Shaping an antibody Fv against ribosomal protein uS8

The target, bacterial small ribosomal subunit protein uS8: MMTDPISDMLARIRNAALARHDRAEMPHSHVKQHIAAVLKAEGFLDDVRVSEGEGRKTLTLVMRYGRDRASAIDGVRRISAPGRRVYVRFDRIPRVRSGMGISILSTSRGVMTDRQAREQRVGGELLCEVW

The starting Fv: VH: QVQLVQSGAEVKKPGASVKVSCKGSGYKFEFNIIHWVRQAPGQRLEWIGEINVLDEVPYYNQKFKGRVTLTVDISASTAYMELSSLRSEDTAVYYCARIKPPWGSEDDEDVWGQGTLVTVSS VL: DVVMTQSPLSLPVTPGEPASISCRSSQSLLDSNGNTMLNWYLQKPGQSPQLLIYGASNRASGVPDRFSGSGSGTDFTLKISRVEAEDVGVYYCMQLIQGPHTFGQGTKVEIK

A model of the two together, with the target as the first chain:
């Protein structure tokens, strides 16, 4: 069976948002940390923390909620997956919800938003969408 | 500037394993896909597999399934290919490569290691 | 597997004259995002492969403009407008549309 740690991360985020939990926890990995940093910088999360215990690292996402208890994250979607990866040129990156959301790409210059990738004129793997 | 430097030549007996290293420099190693390609004497290039460094998920040519393992050490900027149950027909030069994607920009460089000769003989 | 077929397999050339190498794929190399998933490489004697053309038609950085690539779908051509002595080696096309990624048989270009 193909393992997709990004799909697992997104499921934990969605579940935490639906349940209105303060935090979503998951096993740490470099890709998850990079995605979380983008989500924090874009205002979808309050904080991102890495802790270590029992010889394992844990990534903790501090969930963000607005005035009406609504999660800052309305939805998430996995686009590229192991076994079926999706790559796009910078000029063909689709807009998410008419600009109301973001997509997150892995590029040769780092993990970044669709806007940042267009500005830097780099393409890459279209990891996920968040709105 | 951007380089992939491979470990040295290896001589192995049939049934043994070999692990070839591929150290990257001069770029952000973790945001790349590292391909492994071999070339037996007088033969075409043959793709072994690739590993996405960031998510550490490999994808293999089924021809090598069960005998090849691709791994990375992100902190050391090094990719590894291990090939087990070696046969004489595995004698080849093994390359690691960052292959320029067809969708790539000017900054997406195509970079190949110098190659590692693996000789399998009794 | 996607089969890549090159012709000719051997191409003796006179310096200063043009050369043309054909590559055919067993299926379309056009992906759903409009990318043509084909690269051309030159492997000079004793060296690692070097990229010449990416995406069927885009010249890689530092590659002389005498090299050009064309084609779409399943039929691709690499042209050298004026062959020079340094152009000898084996030319490969490589498909990146799906795994396992595959190369053509190679076209050996040599000075006659």
């Amino acid at each position: 069976m193909m393992t997709d740690p990004i799909s697992d991360m997104l499921a934990r985020i969605r579940n935490a948002a639906l349940a209105r939990h303060d935090r979503a926890e998951m096993p740490h990995s470099h890709v998850k940390q990079h995605i979380a940093a983008v989500l924090k910088a874009e205002g979808f999360l309050d904080d991102v923390r890495v802790s270590e215990g029992e010889g394992r690292k844990t990534l903790t996402l501090v969930m963000r909620y607005g005035r009406d208890r609504a999660s800052a994250i309305d939805g998430v979607r996995r686009i590229s997956a192991p076994g079926r990866r999706v790559y796009v040129r910078f000029d063909r990156i689709p807009r998410v919800r008419s600009g109301m959301g973001i997509s997150i790409l892995s590029t040769s210059r780092g993990v970044m938003t669709d806007r940042q990738a267009r500005e830097q004129r780099v393409g890459g793997e279209l990891l996920c969408e968040v709105w | 500037q951007v380089q992939l430097v491979q470990s040295g030549a290896e001589v192995k007996k049939p049934g043994a394993s070999v692990k070839v290293s591929c150290k990257g420099s001069g770029y952000k190693f973790e945001f790349n896909i590292i391909h492994w390609v071999r070339q037996a004497p007088g033969q075409r290039l043959e793709w072994i597999g690739e590993i996405n460094v960031l998510d550490e998920v490999p994808y293999y040519n089924q021809k090598f399934k069960g005998r090849v393992t691709l791994t990375v050490d992100i902190s050391a900027s090094t990719a590894y290919m291990e090939l087990s149950s070696l046969r004489s027909e595995d004698t080849a030069v093994y390359y690691c490569a960052r292959i320029k994607p067809p969708w790539g920009s000017e900054d997406d460089e195509d970079v190949w290691g110098q190659g590692t000769l693996v000789t399998v003989s009794s | 597997d996607v089969v890549m077929t090159q012709s000719p397999l051997s191409l003796p050339v006179t310096p200063g004259e043009p050369a043309s190498i054909s590559c055919r794929s067993s299926q379309s190399l056009l992906d759903s995002n409009g990318n043509t998933m084909l690269n051309w490489y030159l492997q000079k004697p004793g060296q690692s492969p070097q990229l010449l053309i990416y995406g069927a038609s885009n010249r890689a950085s530092g590659v002389p403009d005498r090299f050009s690539g064309s084609g779409s779908g399943t039929d691709f051509t690499l042209k050298i407008s004026r062959v020079e002595a340094e152009d000898v080696g084996v030319y490969y096309c490589m498909q990146l549309i799906q795994g396992p990624h595959t190369f053509g048989q190679g076209t050996k270009v040599e000075i006659k």

In the starting model, the VH domain meets a helix of the target bearing His30, Val31 and His34, a loop running from Ser108 to Gly110, and the strand residue Tyr87. The VL domain reaches Tyr87 and nearby Arg92 through CDR-L1. All structures and binding effects described here come from computation, and none has been measured.

Binder residues carry the label VH or VL, and unlabelled residues belong to the target. Numbering is sequential along each chain and follows no antibody scheme. Each candidate is made from, and compared with, the parent sequence, meaning the best design so far.

Q: Is VH p.Leu54Val a mutation I would regret ordering?

A: Probably; binding is predicted to get much worse. VH Leu54, in CDR-H2, rests against Val31 on the target's helix, and with valine the complex cannot be modelled reliably. Valine is also hydrophobic, but it is shorter and branches nearer the backbone, so leucine's reach may be what matters.

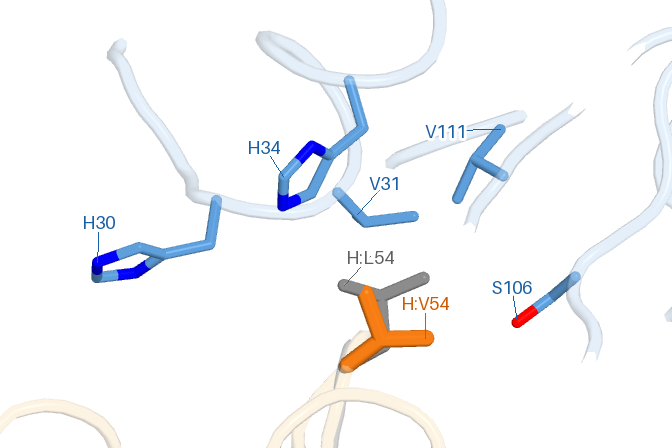
VH p.Leu54Val, with the old side chain in gray, the new one in orange, and target residues including His30, Val31 and His34 in blue. Throughout, dashed lines are the polar contacts of just the one model drawn; the text goes by what most predictions agree on, which may be fewer bonds.

Q: A colleague asks whether VH p.Phe31Tyr binds more or less well than the parent sequence. What is your opinion?

A: It is predicted to bind far less well. VH Phe31, in CDR-H1, nestles against His34, Ser108 and Gly110. Tyrosine adds only a hydroxyl, yet the candidate has no dependable placement on the target. The site may lack room for that group, or a hydrogen-bond partner for it.

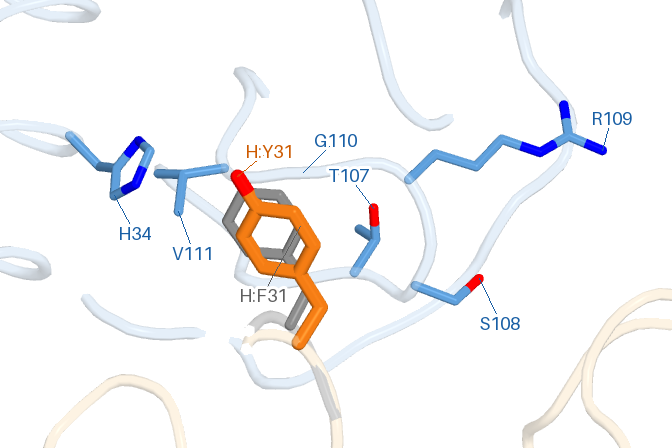
VH p.Phe31Tyr beside target His34, Ser108 and Gly110.

Q: I am thinking about VH p.Phe31Ser. Is it worth it?

A: Probably not; predicted binding falls sharply. No trustworthy bound structure emerges. Serine is small and polar, and presumably cannot cover the surface that the phenyl ring occupies between His34 and the Ser108 loop.

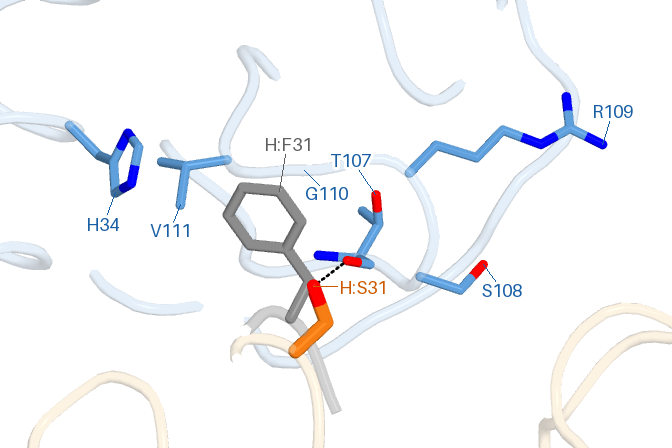
VH p.Phe31Ser with target His34 and residues Thr107 to Val111.

Q: Frankly, what is the news on VL p.Asn33Trp?

A: Bad news: predicted binding suffers. VL Asn33, in CDR-L1, hydrogen-bonds to the backbone of Tyr87, while its own backbone bonds to Arg92. Tryptophan keeps the Arg92 bond and trades the other for contact with Val86, Val88, Pro94 and Leu126. That looks like a chemical match, so the contacts alone do not explain the loss; the rigid indole may fit awkwardly.

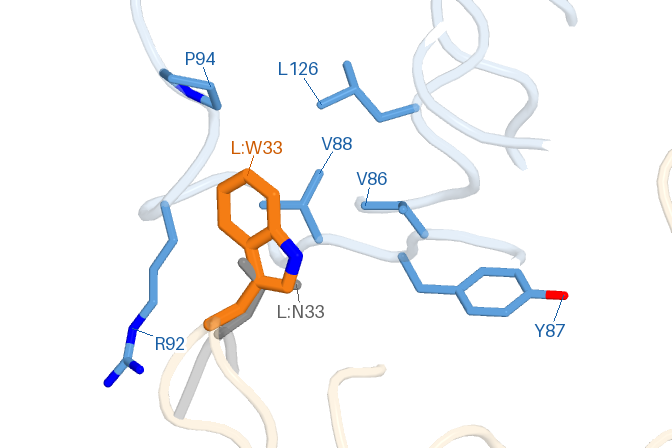
VL p.Asn33Trp among target Val86, Tyr87, Val88, Arg92, Pro94 and Leu126.

Q: Would I be sorry to have ordered VH p.Ser105Ile?

A: Probably; computed binding gets worse. VH Ser105, in CDR-H3, only grazes Arg121, but the isoleucine candidate cannot be placed with confidence. A lightly engaged position does not necessarily have space for a larger, branched side chain.

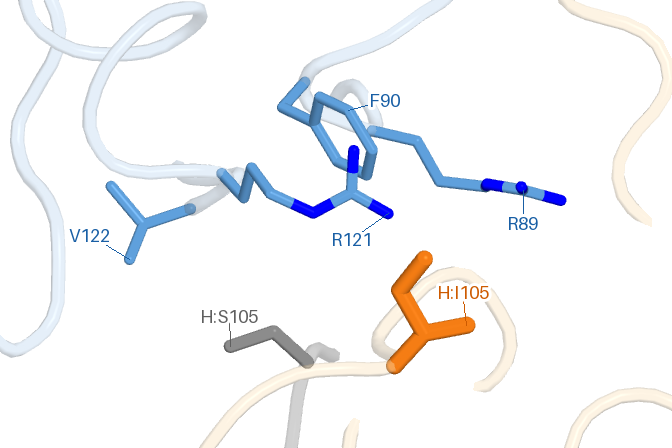
VH p.Ser105Ile near target Arg89, Phe90, Arg121 and Val122.

Q: My colleague wonders how VL p.Asn33Met compares with the parent sequence. What do you think?

A: It is predicted to bind more strongly. Methionine gives up asparagine's hydrogen bond to the Tyr87 backbone, keeps the backbone bond to Arg92, and lies against Val86, Val88 and Pro94. Tryptophan reaches this hydrophobic patch too, so the advantage probably comes from a slimmer, flexible chain that can follow the surface. This candidate becomes the parent sequence.

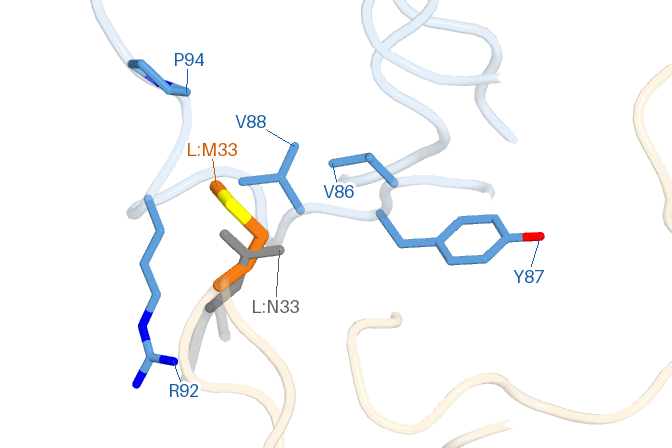
VL p.Asn33Met with target Val86, Tyr87, Val88, Arg92 and Pro94.

Q: Is VH p.Ser105Trp worth a try?

A: Probably not; a large fall in binding is predicted. Serine brushes Arg121 and Val122 in the current parent sequence, whereas tryptophan leaves the binding arrangement uncertain. Together with isoleucine, this suggests that bulk is unwelcome at this point in CDR-H3.

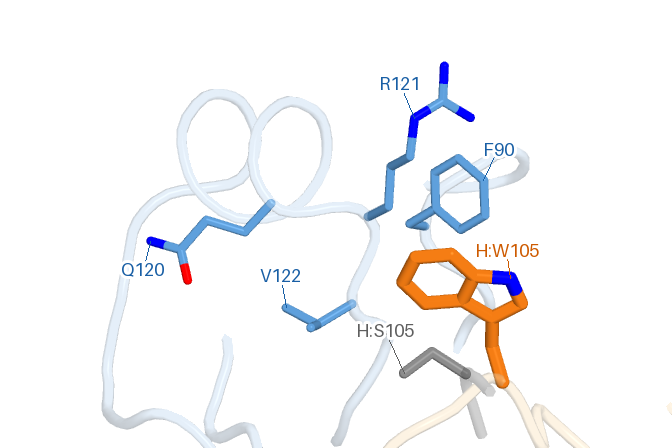
VH p.Ser105Trp near target Phe90, Gln120, Arg121 and Val122.

Q: In plain terms, is VH p.Asp108Ser good or bad news?

A: Bad news: modelled binding weakens. VH Asp108, in CDR-H3, hydrogen-bonds to the target's Ser108, which the shorter serine hardly reaches. Elsewhere, VH Lys28 loses its hold on Arg109 and VL Met33 loses its backbone bond to Arg92. A new bond from VL Asn35 to the Tyr87 backbone apparently does not compensate.

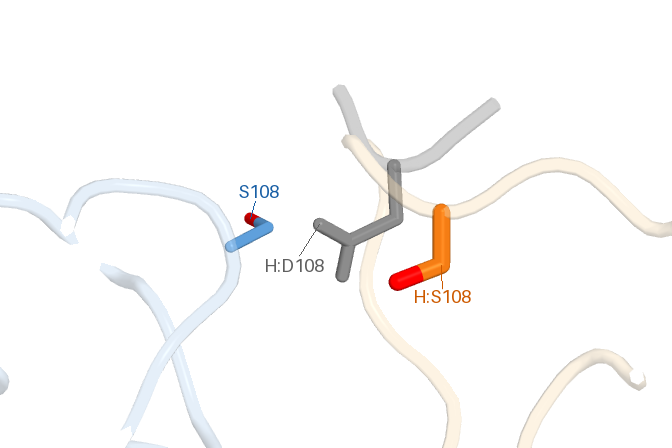
VH p.Asp108Ser beside the target's Ser108.

Q: As far as binding goes, would I regret VH p.Phe31Lys?

A: Probably; the prediction is much worse. A flexible, charged chain replaces the ring that sits against His34, Ser108 and Gly110, and no reliable complex results. Tyrosine, serine and lysine all add polarity and change the shape, which points to a close, nonpolar fit for phenylalanine.

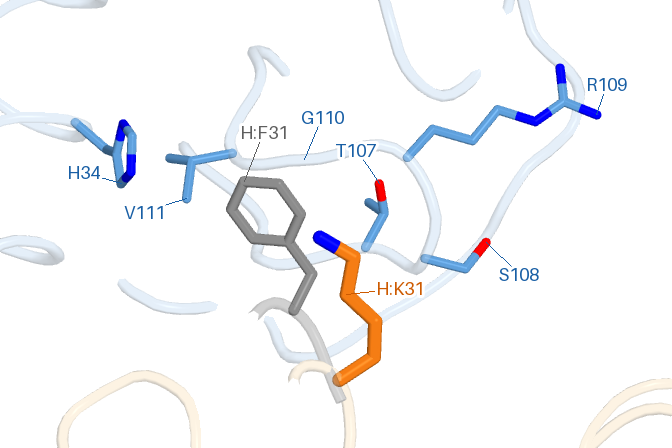
VH p.Phe31Lys with target His34, Ser108, Arg109 and Gly110.

Q: What should I tell a colleague who asks how VL p.Gly34Leu affects binding?

A: Predicted binding is comparable. This CDR-L1 position bonds to Arg92 through its backbone, which leucine does as well as glycine. Contacts appear elsewhere, between VH Leu54 and His34 and from VL Met33 and VL Asn35 to Tyr87, but bring no clear benefit. The parent sequence keeps glycine.

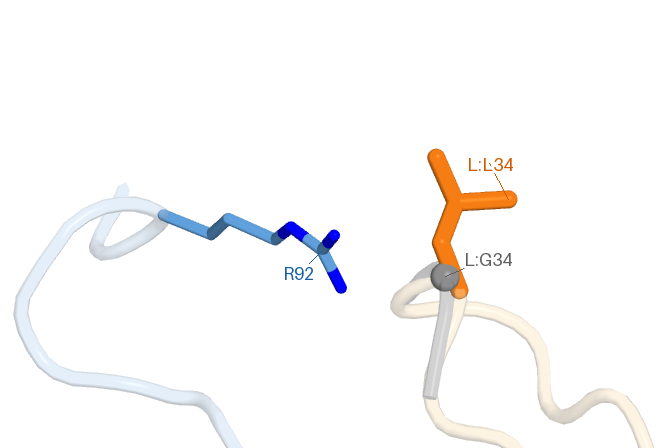
VL p.Gly34Leu beside target Arg92.

Q: I am considering VL p.Asn35Asp. Is it worthwhile?

A: Probably not; binding is expected to fall. VL Asn35, in CDR-L1, skims Tyr87, Arg89 and Arg92, and aspartate forms a salt bridge with Arg92. The new contact does not account for the result. One possibility is that stripping water from the charge costs more than the pairing returns.

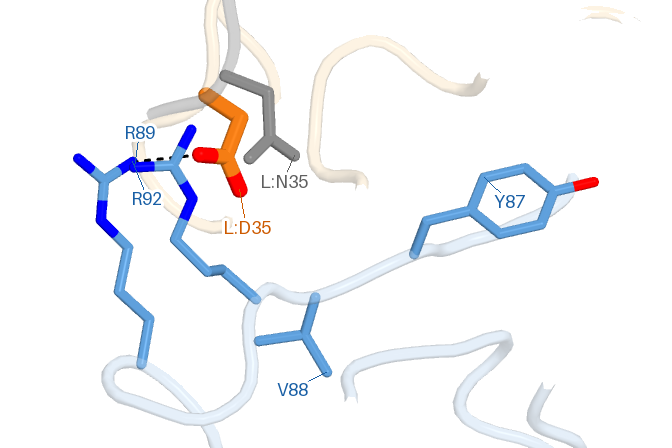
VL p.Asn35Asp with target Tyr87, Val88, Arg89 and Arg92.

Q: Honestly, what does VL p.Met33Val mean for binding?

A: Binding is predicted to suffer. Valine retains the backbone bond to Arg92 but loses methionine's contact with Val86, Val88 and Pro94. Being hydrophobic seems insufficient here without the length to reach the patch.

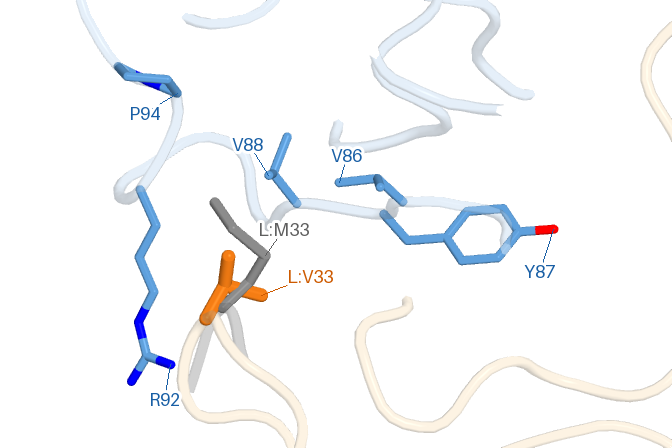
VL p.Met33Val near target Val86, Val88, Arg92 and Pro94.

Q: Is VH p.Asp107Ala an order I would come to regret?

A: No, it improves predicted binding. VH Asp107, in CDR-H3, forms a salt bridge with Arg109. Alanine instead tucks against Arg109 and Val122, and VH Ser105 gains a hydrogen bond to the Arg121 backbone. A small, neutral side chain may let the loop settle more snugly, outweighing the lost charge pair. The mutation joins VL p.Asn33Met in the parent sequence.

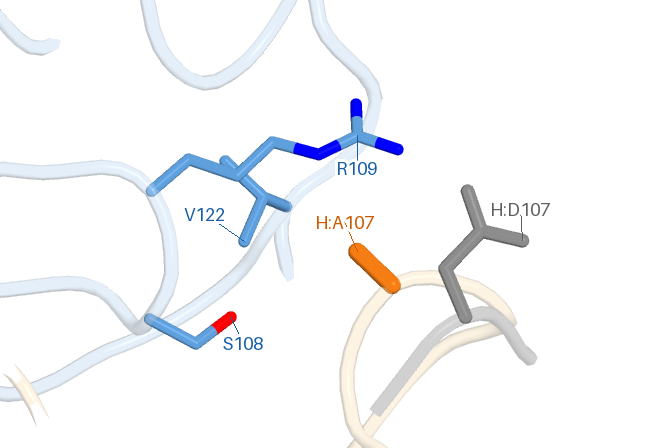
VH p.Asp107Ala with target Ser108, Arg109 and Val122.

Q: A colleague and I are discussing VH p.Ser105Val. Does it bind better or worse than the parent sequence?

A: Worse, according to the prediction. Valine contacts Phe90 but gives up serine's bond to the Arg121 backbone, and VH Ala107 loses contact with Arg109. Even a modest branched side chain appears to disturb how the loop sits.

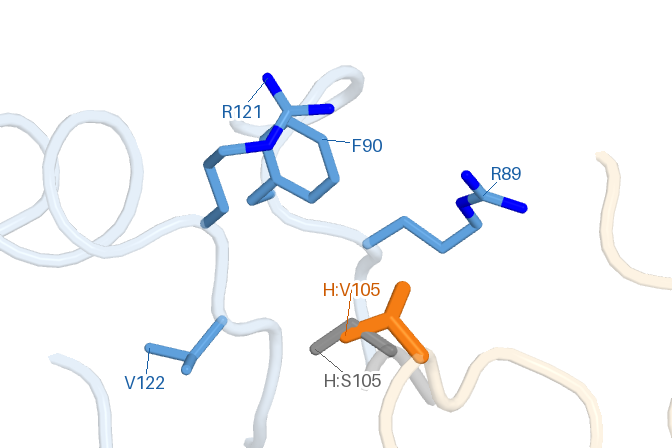
VH p.Ser105Val among target Arg89, Phe90, Arg121 and Val122.

Q: I have VH p.Glu30Tyr in mind. Is it worth making?

A: Probably not; a drop in binding is predicted. VH Glu30, in CDR-H1, hydrogen-bonds to His34. Tyrosine also makes that bond and adds packing against His30 and His34, so the contacts leave the decline unexplained.

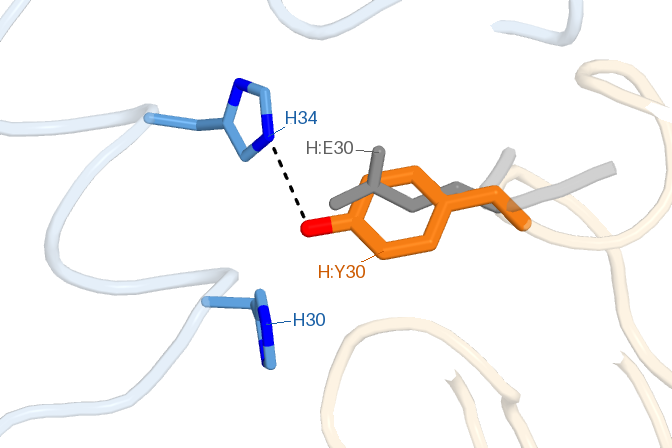
VH p.Glu30Tyr beside target His30 and His34.

Q: Put simply, is VH p.Asp55Phe good or bad news?

A: Good news: predicted binding rises. VH Asp55, in CDR-H2, touches Val31 and forms a salt bridge with Arg85. Phenylalanine drops the bridge, keeps Val31 and reaches Ile6, while VH Ser105 picks up contact with Phe90. The nonpolar surface of Ile6 and Val31 plausibly suits a ring better than a carboxylate. The mutation is carried forward.

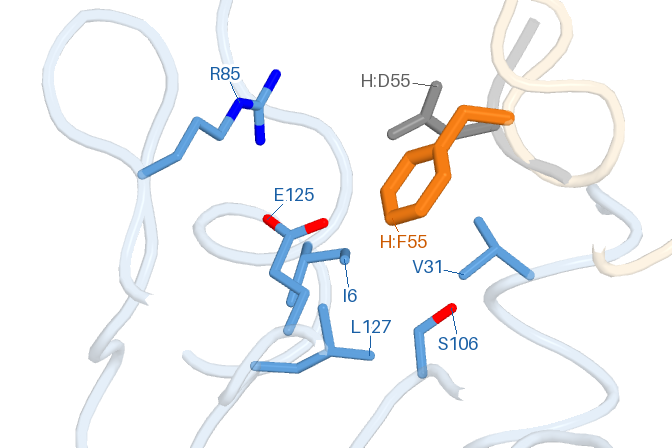
VH p.Asp55Phe with target Ile6, Val31, Arg85, Glu125 and Leu127.

The best design overall carries VH p.Asp55Phe + VH p.Asp107Ala + VL p.Asn33Met. It is predicted to bind far better than the starting Fv, and its interface is modelled with confidence.

Its sequence: VH: QVQLVQSGAEVKKPGASVKVSCKGSGYKFEFNIIHWVRQAPGQRLEWIGEINVLFEVPYYNQKFKGRVTLTVDISASTAYMELSSLRSEDTAVYYCARIKPPWGSEADEDVWGQGTLVTVSS VL: DVVMTQSPLSLPVTPGEPASISCRSSQSLLDSMGNTMLNWYLQKPGQSPQLLIYGASNRASGVPDRFSGSGSGTDFTLKISRVEAEDVGVYYCMQLIQGPHTFGQGTKVEIK

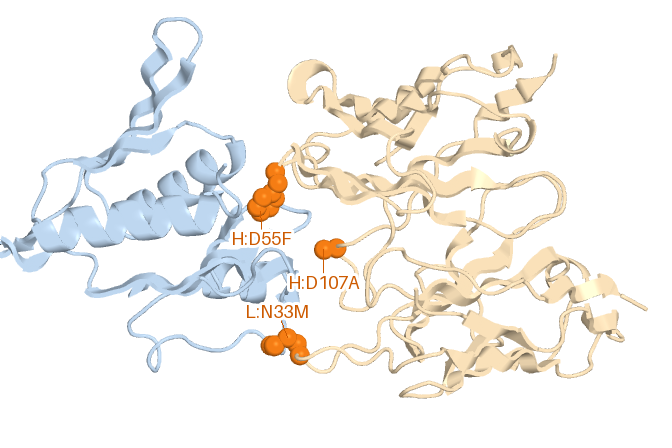
The whole final complex, with uS8 in pale blue, the Fv in pale orange and the side chains that differ from the start as orange spheres.

Against uS8, the predictions favor nonpolar side chains sized to each patch. VH Phe31 lies between His34 and the Ser108 loop, VH Leu54 and VH Phe55 cover His30, Val31 and Ile6, and the long, flexible VL Met33 meets Val86 and Val88. VH Trp103 on Tyr87, VH Lys28 on Arg109 and the framework residue VH Ile74 on His30 also form part of the modelled interface, though no candidate tests them.

In CDR-H3, the predictions favor small residues at VH Ser105 and VH Ala107, beside Arg121 and Val122. They also favor keeping the polar residues VH Glu30, VH Asp108 and VL Asn35, which hydrogen-bond to His34, Ser108 and the Tyr87 backbone respectively.

They argue against polar replacements for VH Phe31, shortening VH Leu54 or VL Met33, tryptophan at VL position 33, and larger hydrophobic residues at VH position 105. Nor do they reward salt bridges for their own sake: at VH positions 55 and 107 and VL position 35, a suitable neutral residue is predicted to bind better than an aspartate paired with one of the target's arginines.